# Mutating a nanobody against archaeal ferritin

The target is a ferritin from Archaea: MTNKELIELLNKAIKMELQVCIQYMWQHILWEEKETRKALEKTAITEMKHAEKIAKRVVALGGTPATEPTPVEVGETPDKMIAIDIENEKGAIVFYKKIIETAEKLGDRETANLFKEILSDEKKHLKFFQETLEKLHSND

The starting nanobody, numbered sequentially along its chain: QVQLVESGGGLVQPGGRLRLSCAASGFLSSFRFMQWYRQSPGTERELVAAIVVEVGATDYGDSVKGRFTISRDNAKTTVYLEMNSLKPEDTATYYCSAFNRAAEYWGRGTQVTVSS

Backbone model:
Amino acid sequence: MTNKELIELLNKAIKMELQVCIQYMWQHILWEEKETRKALEKTAITEMKHAEKIAKRVVALGGTPATEPTPVEVGETPDKMIAIDIENEKGAIVFYKKIIETAEKLGDRETANLFKEILSDEKKHLKFFQETLEKLHSND
Amino acid sequence: QVQLVESGGGLVQPGGRLRLSCAASGFLSSFRFMQWYRQSPGTERELVAAIVVEVGATDYGDSVKGRFTISRDNAKTTVYLEMNSLKPEDTATYYCSAFNRAAEYWGRGTQVTVSS
């Protein structure tokens, strides 16, 4: 296990963070209900800050940060938008646990601590999206 | 289009082992998240295991941690659930699911029965 392998994982994380930043911002633009619309914007901004922090770690490790997001999935209806977001957050949580483990095995406490903070944010995002889906189904 | 087909279920004695397979066909994104769920009659579906296919990151439900292992093949088209030290409470219908780009996909399920 090497710093090069960690950089590869971090770059995949950057691509995902860039994807969800765009995804949540476009959902924010399309969403009608004011409270959820504001929360989507805040969530998108958090994901951009994640991408920035991860990119700084990639540079500190001697790598080149990724510049392209994975394909953006906005969703066509409120239900589909939130369903996509829930699955993206679930995948991020599982992935970021692996990054933390990898960084710890390498003795990179700075990367591990960063991703513990990011992981905490992703768990809050998942809860928010799950609650939003429940509200959509209750108000049907 | 992704299609999911589970296989490998059956009847097994307590303490035994089984290997479930979930074959996925169609386009697969680089950040595909695949899961195994299980459901006993009268209960809600319970998360058993999950994998981020491209990076091999895994997670497990508390009740199966240490006994079950999720993995994937080299072609990243099949996901496996290796079940060891099986208990009667593991008896359930096991479903795989995958989320691909615009849709969530579920298999039909495969029955696992742990009984003497």

All structures and effects described here are computed predictions for the binding interface, not measurements.

## Variant 1: N100Q+A102G

N100Q+A102G, in the nanobody's CDR3, is predicted to stabilize the complex. Position 100 makes no lasting contact with ferritin as either residue. A102 grazed ferritin's E73, whereas G102 lies lightly against its helical residues K80, A83 and I84. Meanwhile, the nanobody's F99 leaves ferritin's A83 and I84, and its V55 loses a backbone hydrogen bond to ferritin's K98. Glycine may let the loop settle differently, but these contacts do not explain the gain. Both mutations are carried forward.

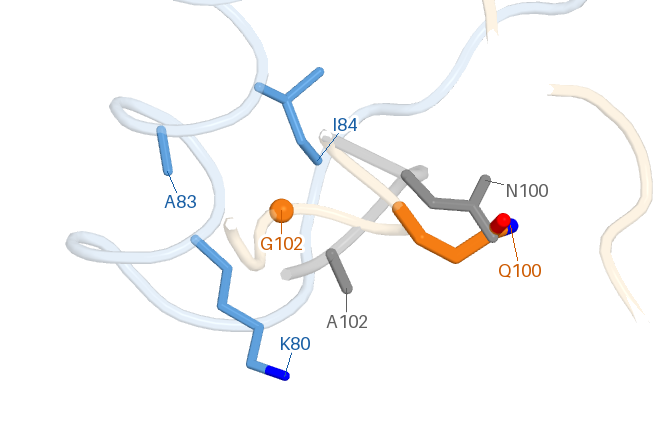
A102G and N100Q near ferritin's K80, A83 and I84, with the old binder laid onto the new pose, old side chains gray, new ones orange and target residues blue. Throughout, dashed lines are the polar contacts of just the one model drawn; the text counts only contacts that most of the models share.

## Variant 2: R32H+F33L+E54D+F99W

With R32H+F33L+E54D+F99W, predicted affinity increases. In CDR3, W99 keeps the contact with ferritin's E87 and extends to I86, plausibly because its larger ring covers more nonpolar surface. CDR1 gives up contacts: L33 retains ferritin's K90 but not G91 or V94, and H32 trades arginine's hydrogen bond to ferritin's Q19 and salt bridge with E73 for a light touch on E87 and G91. D54, in CDR2, only brushes ferritin's K12.

Elsewhere, the nanobody's V55 regains its backbone hydrogen bond, while its D59 and R101 settle against ferritin's K97 and E73, respectively. No single mutation can take the credit, and all four are kept.

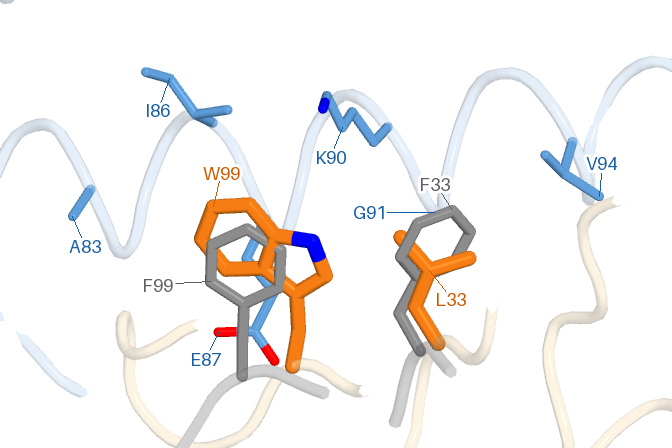
F33L and F99W beside ferritin's I86, E87, K90, G91 and V94.

## Variant 3: A57Q+R101Y

A57Q+R101Y is much less likely to bind, by the model, which cannot place it reliably on ferritin. In the best design so far, A57 of CDR2 nestles against ferritin's V94, F95 and K98, while R101 rests on ferritin's E73 and makes backbone hydrogen bonds with K80 and E87. Glutamine may crowd the first site, and tyrosine removes a positive charge near acidic residues at the second. Neither is kept.

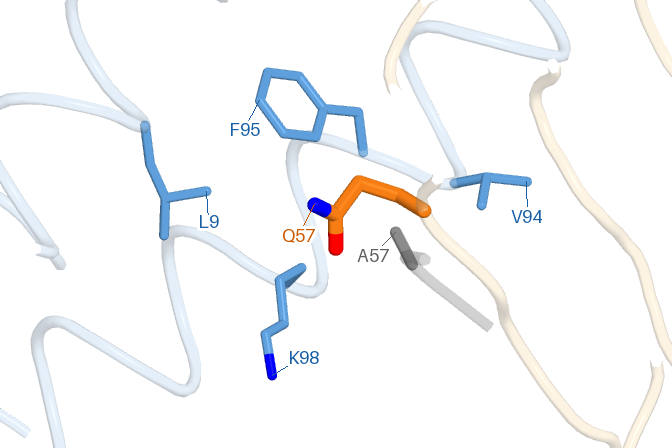
A57Q with ferritin's L9, V94, F95 and K98.

## Variant 4: V53I+A103D

V53I+A103D leaves predicted affinity essentially unchanged. Position 53, in CDR2, stays out of the interface. In CDR3, A103 only skimmed ferritin's K80, and D103 forms a salt bridge with it. An exposed ion pair often gains little over the separate charges in water, which may apply here. The pair is not adopted.

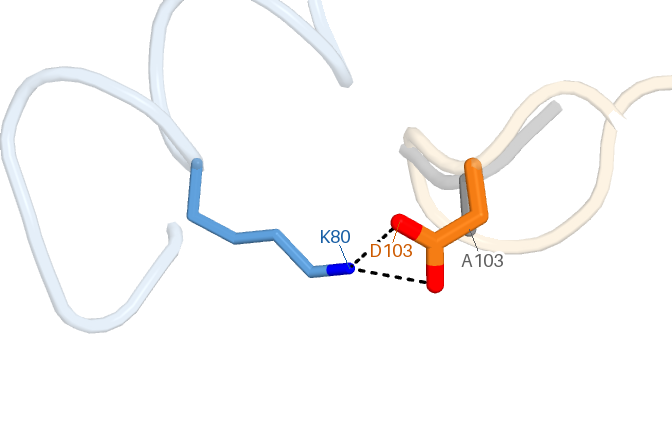
A103D beside ferritin's K80.

## Variant 5: L33F+A50S+V55P+A57M

L33F+A50S+V55P+A57M is predicted to destabilize the complex severely. F33 recovers its contacts with ferritin's G91 and V94, and S50 grazes V94 as alanine did. However, P55 loses valine's contact with ferritin's F95 and its backbone hydrogen bond to K98, and scarcely reaches K12. M57 keeps ferritin's F95 and K98 but loses V94.

The nanobody's W99 also gains ferritin's K90, while its R101 leaves E73. Rigid proline and long methionine plausibly disturb the fit of CDR2, and the set is dropped.

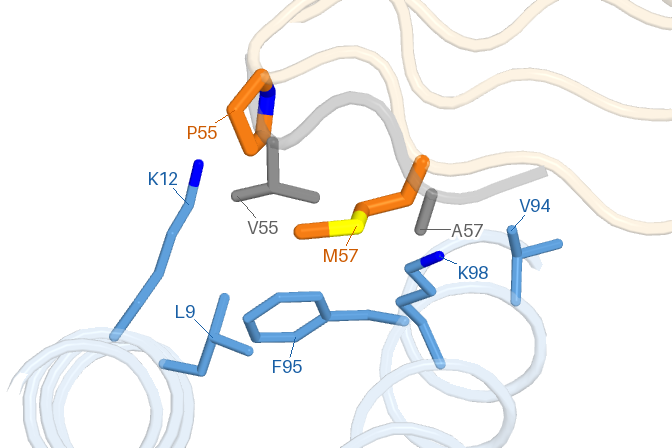
A57M and V55P among ferritin's L9, K12, V94, F95 and K98.

## Variant 6: G56L+D59S+W99S+R101K

The predicted effect of G56L+D59S+W99S+R101K is negative. L56, like glycine, only brushes ferritin's K98. S59 still touches ferritin's V94 but loses K97, salt bridge included. S99 is too short to reach ferritin's I86, and K101 replaces arginine's close contact and backbone hydrogen bonds with glancing contacts. Any of these losses could contribute, and none of the mutations is retained.

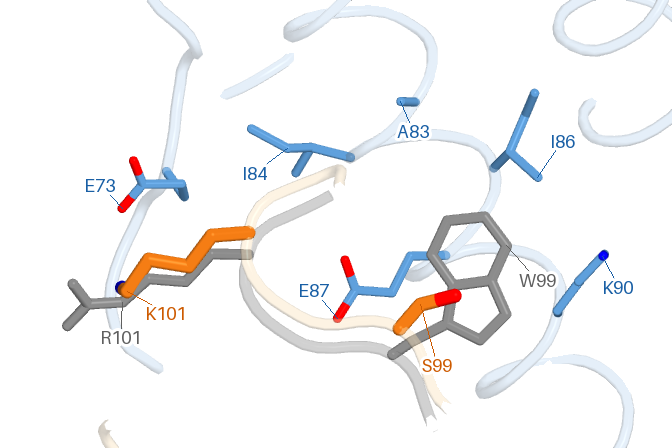
R101K and W99S near ferritin's E73, I84, I86 and E87.

## Variant 7: A50L+G56M

A50L+G56M, both in CDR2, is predicted to bind more weakly. L50 presses on ferritin's V94, which alanine hardly reached, while M56 adds nothing to the faint contact with K98. The nanobody's D59 fits less closely against ferritin's K97, and its R101 loses the backbone hydrogen bonds with K80 and E87. Added bulk may shift the whole nanobody, so that a local gain costs contacts farther away. Both mutations are discarded.

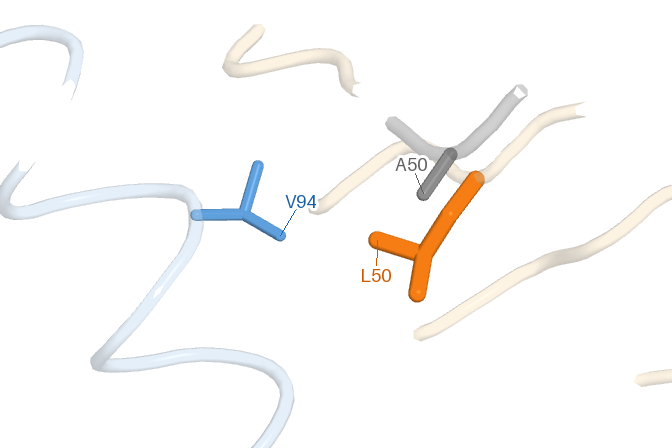
A50L beside ferritin's V94.

## Variant 8: V55F+D59N

Predicted affinity decreases with V55F+D59N. F55 adds ferritin's M16 to the contacts with K12 and F95, but the backbone hydrogen bond to K98 disappears. Neutral N59 stays against ferritin's V94 and K97 without the salt bridge. The nanobody's A57 also slips off V94, while its W99 gains ferritin's K90. The extra nonpolar contact apparently does not repay these losses, so V55 and D59 stay.

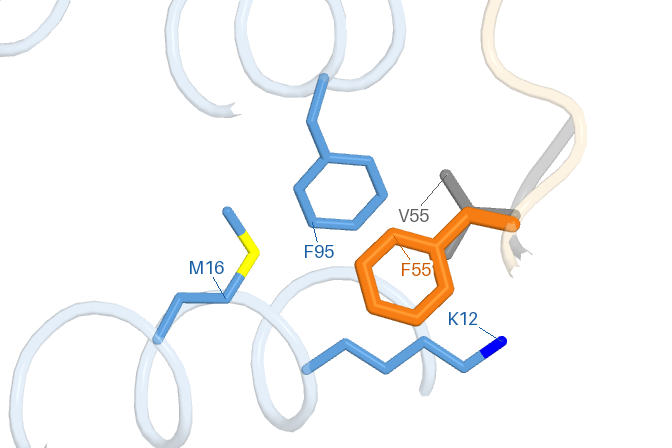
V55F with ferritin's K12, M16 and F95.

## Variant 9: R101Q+G102W

R101Q+G102W is predicted to bind far more weakly. Q101 only grazes ferritin's E73 and I84, losing arginine's backbone hydrogen bonds. W102 leans on ferritin's K80 but lacks the backbone hydrogen bond that G102 makes with E87 in the best design so far. The nanobody's W99 loses ferritin's I86, and its D59 loosens against K97. This stretch of CDR3 probably lies too near the helix to accommodate a large ring. The pair is set aside.

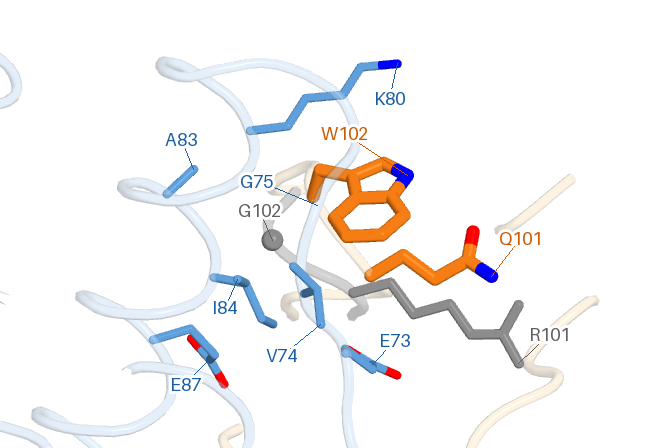
G102W and R101Q near ferritin's E73, K80, A83, I84 and E87.

## Variant 10: L33D+G56S+A57S+R101G

The model finds L33D+G56S+A57S+R101G far less likely to bind, and gives it no trustworthy position on ferritin. The mutations put a charge where L33 lay against ferritin's K90, add a side chain at 56, bring a hydroxyl to A57's largely nonpolar site, and remove the arginine that reached ferritin's E73. With all three loops altered, the cause cannot be singled out. None is kept.

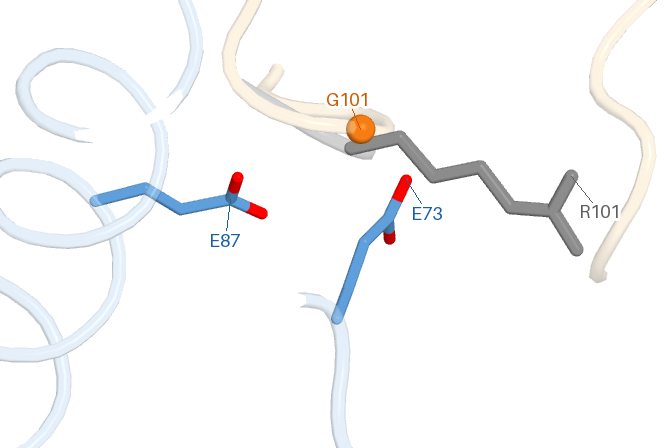
R101G near ferritin's E73 and E87, with the variant laid onto the earlier design's pose.

## Variant 11: L28T+S29G+F31I+A103D

For L28T+S29G+F31I+A103D, the predicted effect is positive. The three CDR1 positions make no persistent contact with ferritin before or after, while D103 again turns a faint contact with ferritin's K80 into a salt bridge. That bridge brought no clear gain in variant 4, so the CDR1 mutations may help indirectly, perhaps through loop shape, although the contacts do not show how. All four enter the best design so far.

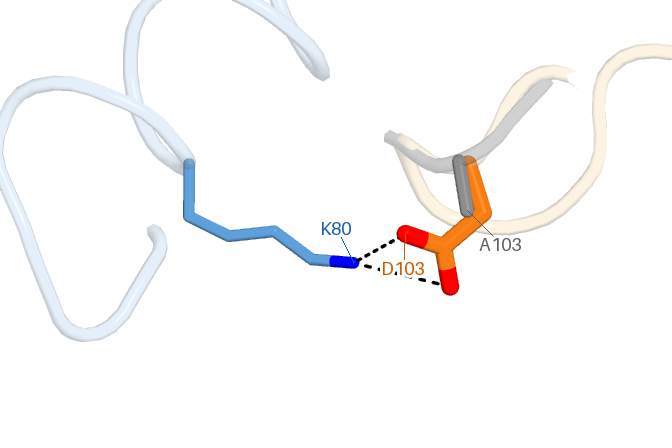
A103D and ferritin's K80.

## Variant 12: V52L+A57L+T58D+G102R

V52L+A57L+T58D+G102R sharply lowers predicted affinity, leaving no dependable model of the complex. The nanobody's V52 fitted against ferritin's G91 and V94, with A57 close by and T58 just brushing V94. Two leucines may overfill this space, and aspartate adds a charge at its edge. Arginine may likewise crowd the spot where G102 bonded to ferritin's E87. The set is dropped.

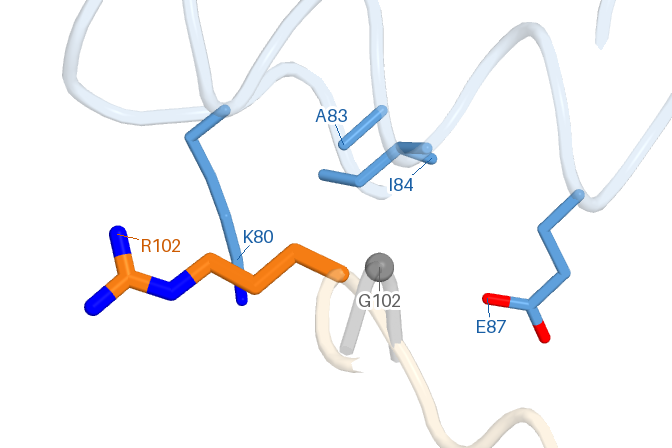
G102R near ferritin's K80, A83, I84 and E87, with the variant laid onto the earlier design's pose.

## Variant 13: R101K+D103N

R101K+D103N is predicted to bind about as tightly as the best design so far. K101 loses the contact with ferritin's E73 but, unlike in variant 6, preserves the backbone hydrogen bonds with K80 and E87. N103 replaces the salt bridge to ferritin's K80 with a hydrogen bond. Neither the E73 contact nor the charge at 103 therefore seems essential. R101 and D103 remain.

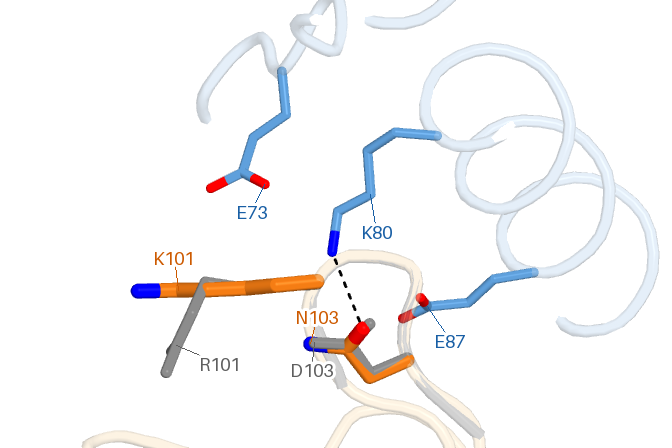
R101K and D103N with ferritin's E73, K80 and E87.

## Variant 14: A57I+R101L+G102R+D103I

A57I+R101L+G102R+D103I has a strongly negative predicted effect, and its placement on ferritin is uncertain. Isoleucine enlarges the small residue facing ferritin's V94 and F95. In CDR3, nonpolar side chains replace the charges that suited ferritin's E73 and K80, and glycine again gives way to a long side chain. Crowding and lost polar interactions are both plausible causes. Nothing is carried forward.

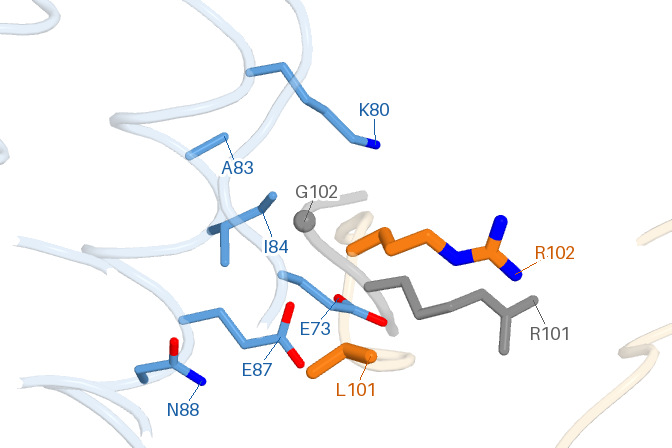
G102R and R101L near ferritin's E73, K80, I84 and E87, with the variant laid onto the earlier design's pose.

## Variant 15: L33S+V52I+D54L+D103V

The complex is predicted to be much less stable with L33S+V52I+D54L+D103V. S33 no longer reaches ferritin's K90, and V103 cannot form the salt bridge with K80. I52 keeps valine's contacts with ferritin's G91 and V94, while L54 gains only a faint touch on K12 and T70.

The losses spread: the nanobody's H32 gives up a hydrogen bond it had with ferritin's E87, its R101 loses the backbone bond with K80, and its D59 loosens against K97. This suggests a general unseating, and the mutations are discarded.

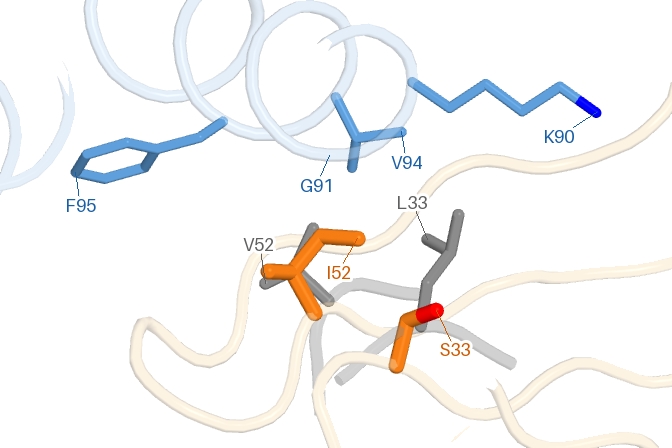
V52I and L33S beside ferritin's K90, G91, V94 and F95.

## Variant 16: L33K+D54S+G56P+D59F

L33K+D54S+G56P+D59F is far less likely to bind, according to the model, which settles on no credible arrangement. Lysine at 33 would face the like charge of ferritin's K90, phenylalanine at 59 cannot form the salt bridge with K97, and proline restricts a CDR2 backbone that glycine left flexible. D54 had no stable contact to lose. None of the four is adopted.

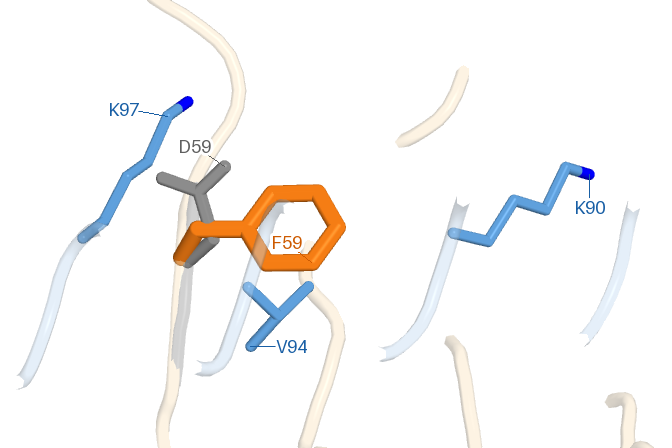
D59F near ferritin's K90, V94 and K97, with the variant laid onto the earlier design's pose.

## Variant 17: T58N+D59N

T58N+D59N is predicted to destabilize the complex. N58 skims ferritin's V94 as threonine did. N59 keeps its contacts with ferritin's V94 and K97 but loses the salt bridge, and the nanobody's A57 comes off V94. Variant 8 showed both losses with the same D59N, which suggests, without isolating it, that aspartate's charge helps seat CDR2. The pair is not kept.

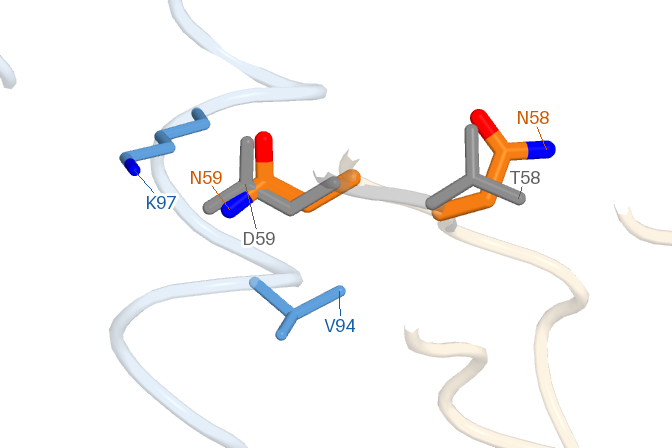
D59N and T58N beside ferritin's V94 and K97.

## The best design

Variant 11, which also carries the mutations of variants 1 and 2, is the best overall. It is predicted to bind far more tightly than the starting nanobody, and its interface is modelled with confidence.

Its sequence is: QVQLVESGGGLVQPGGRLRLSCAASGFTGSIHLMQWYRQSPGTERELVAAIVVDVGATDYGDSVKGRFTISRDNAKTTVYLEMNSLKPEDTATYYCSAWQRGDEYWGRGTQVTVSS

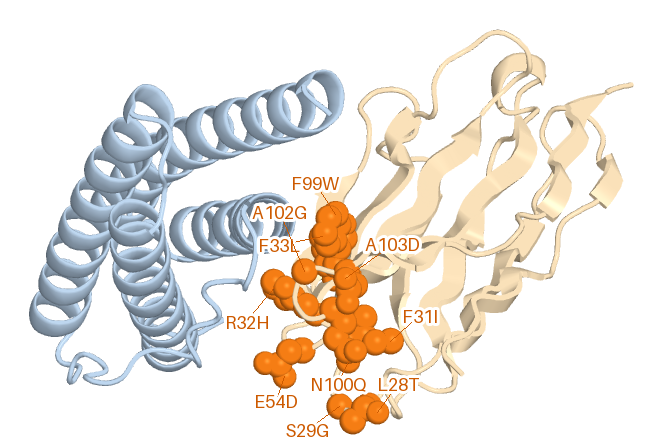
The final complex, with ferritin pale blue, the nanobody pale orange and side chains that differ from the start as orange spheres.

## What this ferritin wants from a binder

Because mutations always came in groups, these preferences are inferences. Around ferritin's G91, V94, F95 and K98, the predictions favor compact nonpolar side chains in CDR2: V52, V55 with its backbone hydrogen bond, and A57. They also favor glycine at 56 and an aspartate at 59 to pair with ferritin's K97.

Along ferritin's K80 to K90, they favor the nanobody's H32 bonding to E87, a nonpolar residue such as L33 against K90, and the large ring of W99 over I86 and E87. Position 101 suits arginine, or possibly lysine, provided the backbone hydrogen bonds with ferritin's K80 and E87 survive. Position 102 suits glycine, and 103 a polar partner for ferritin's K80, either aspartate or asparagine.

The predictions disfavor replacing the nanobody's A57, adding bulk at 102, putting proline at 55 or 56, making 33 polar or charged, and removing the charge at 59 or 101. Larger side chains that gain a local contact are best avoided when they cost the backbone hydrogen bonds.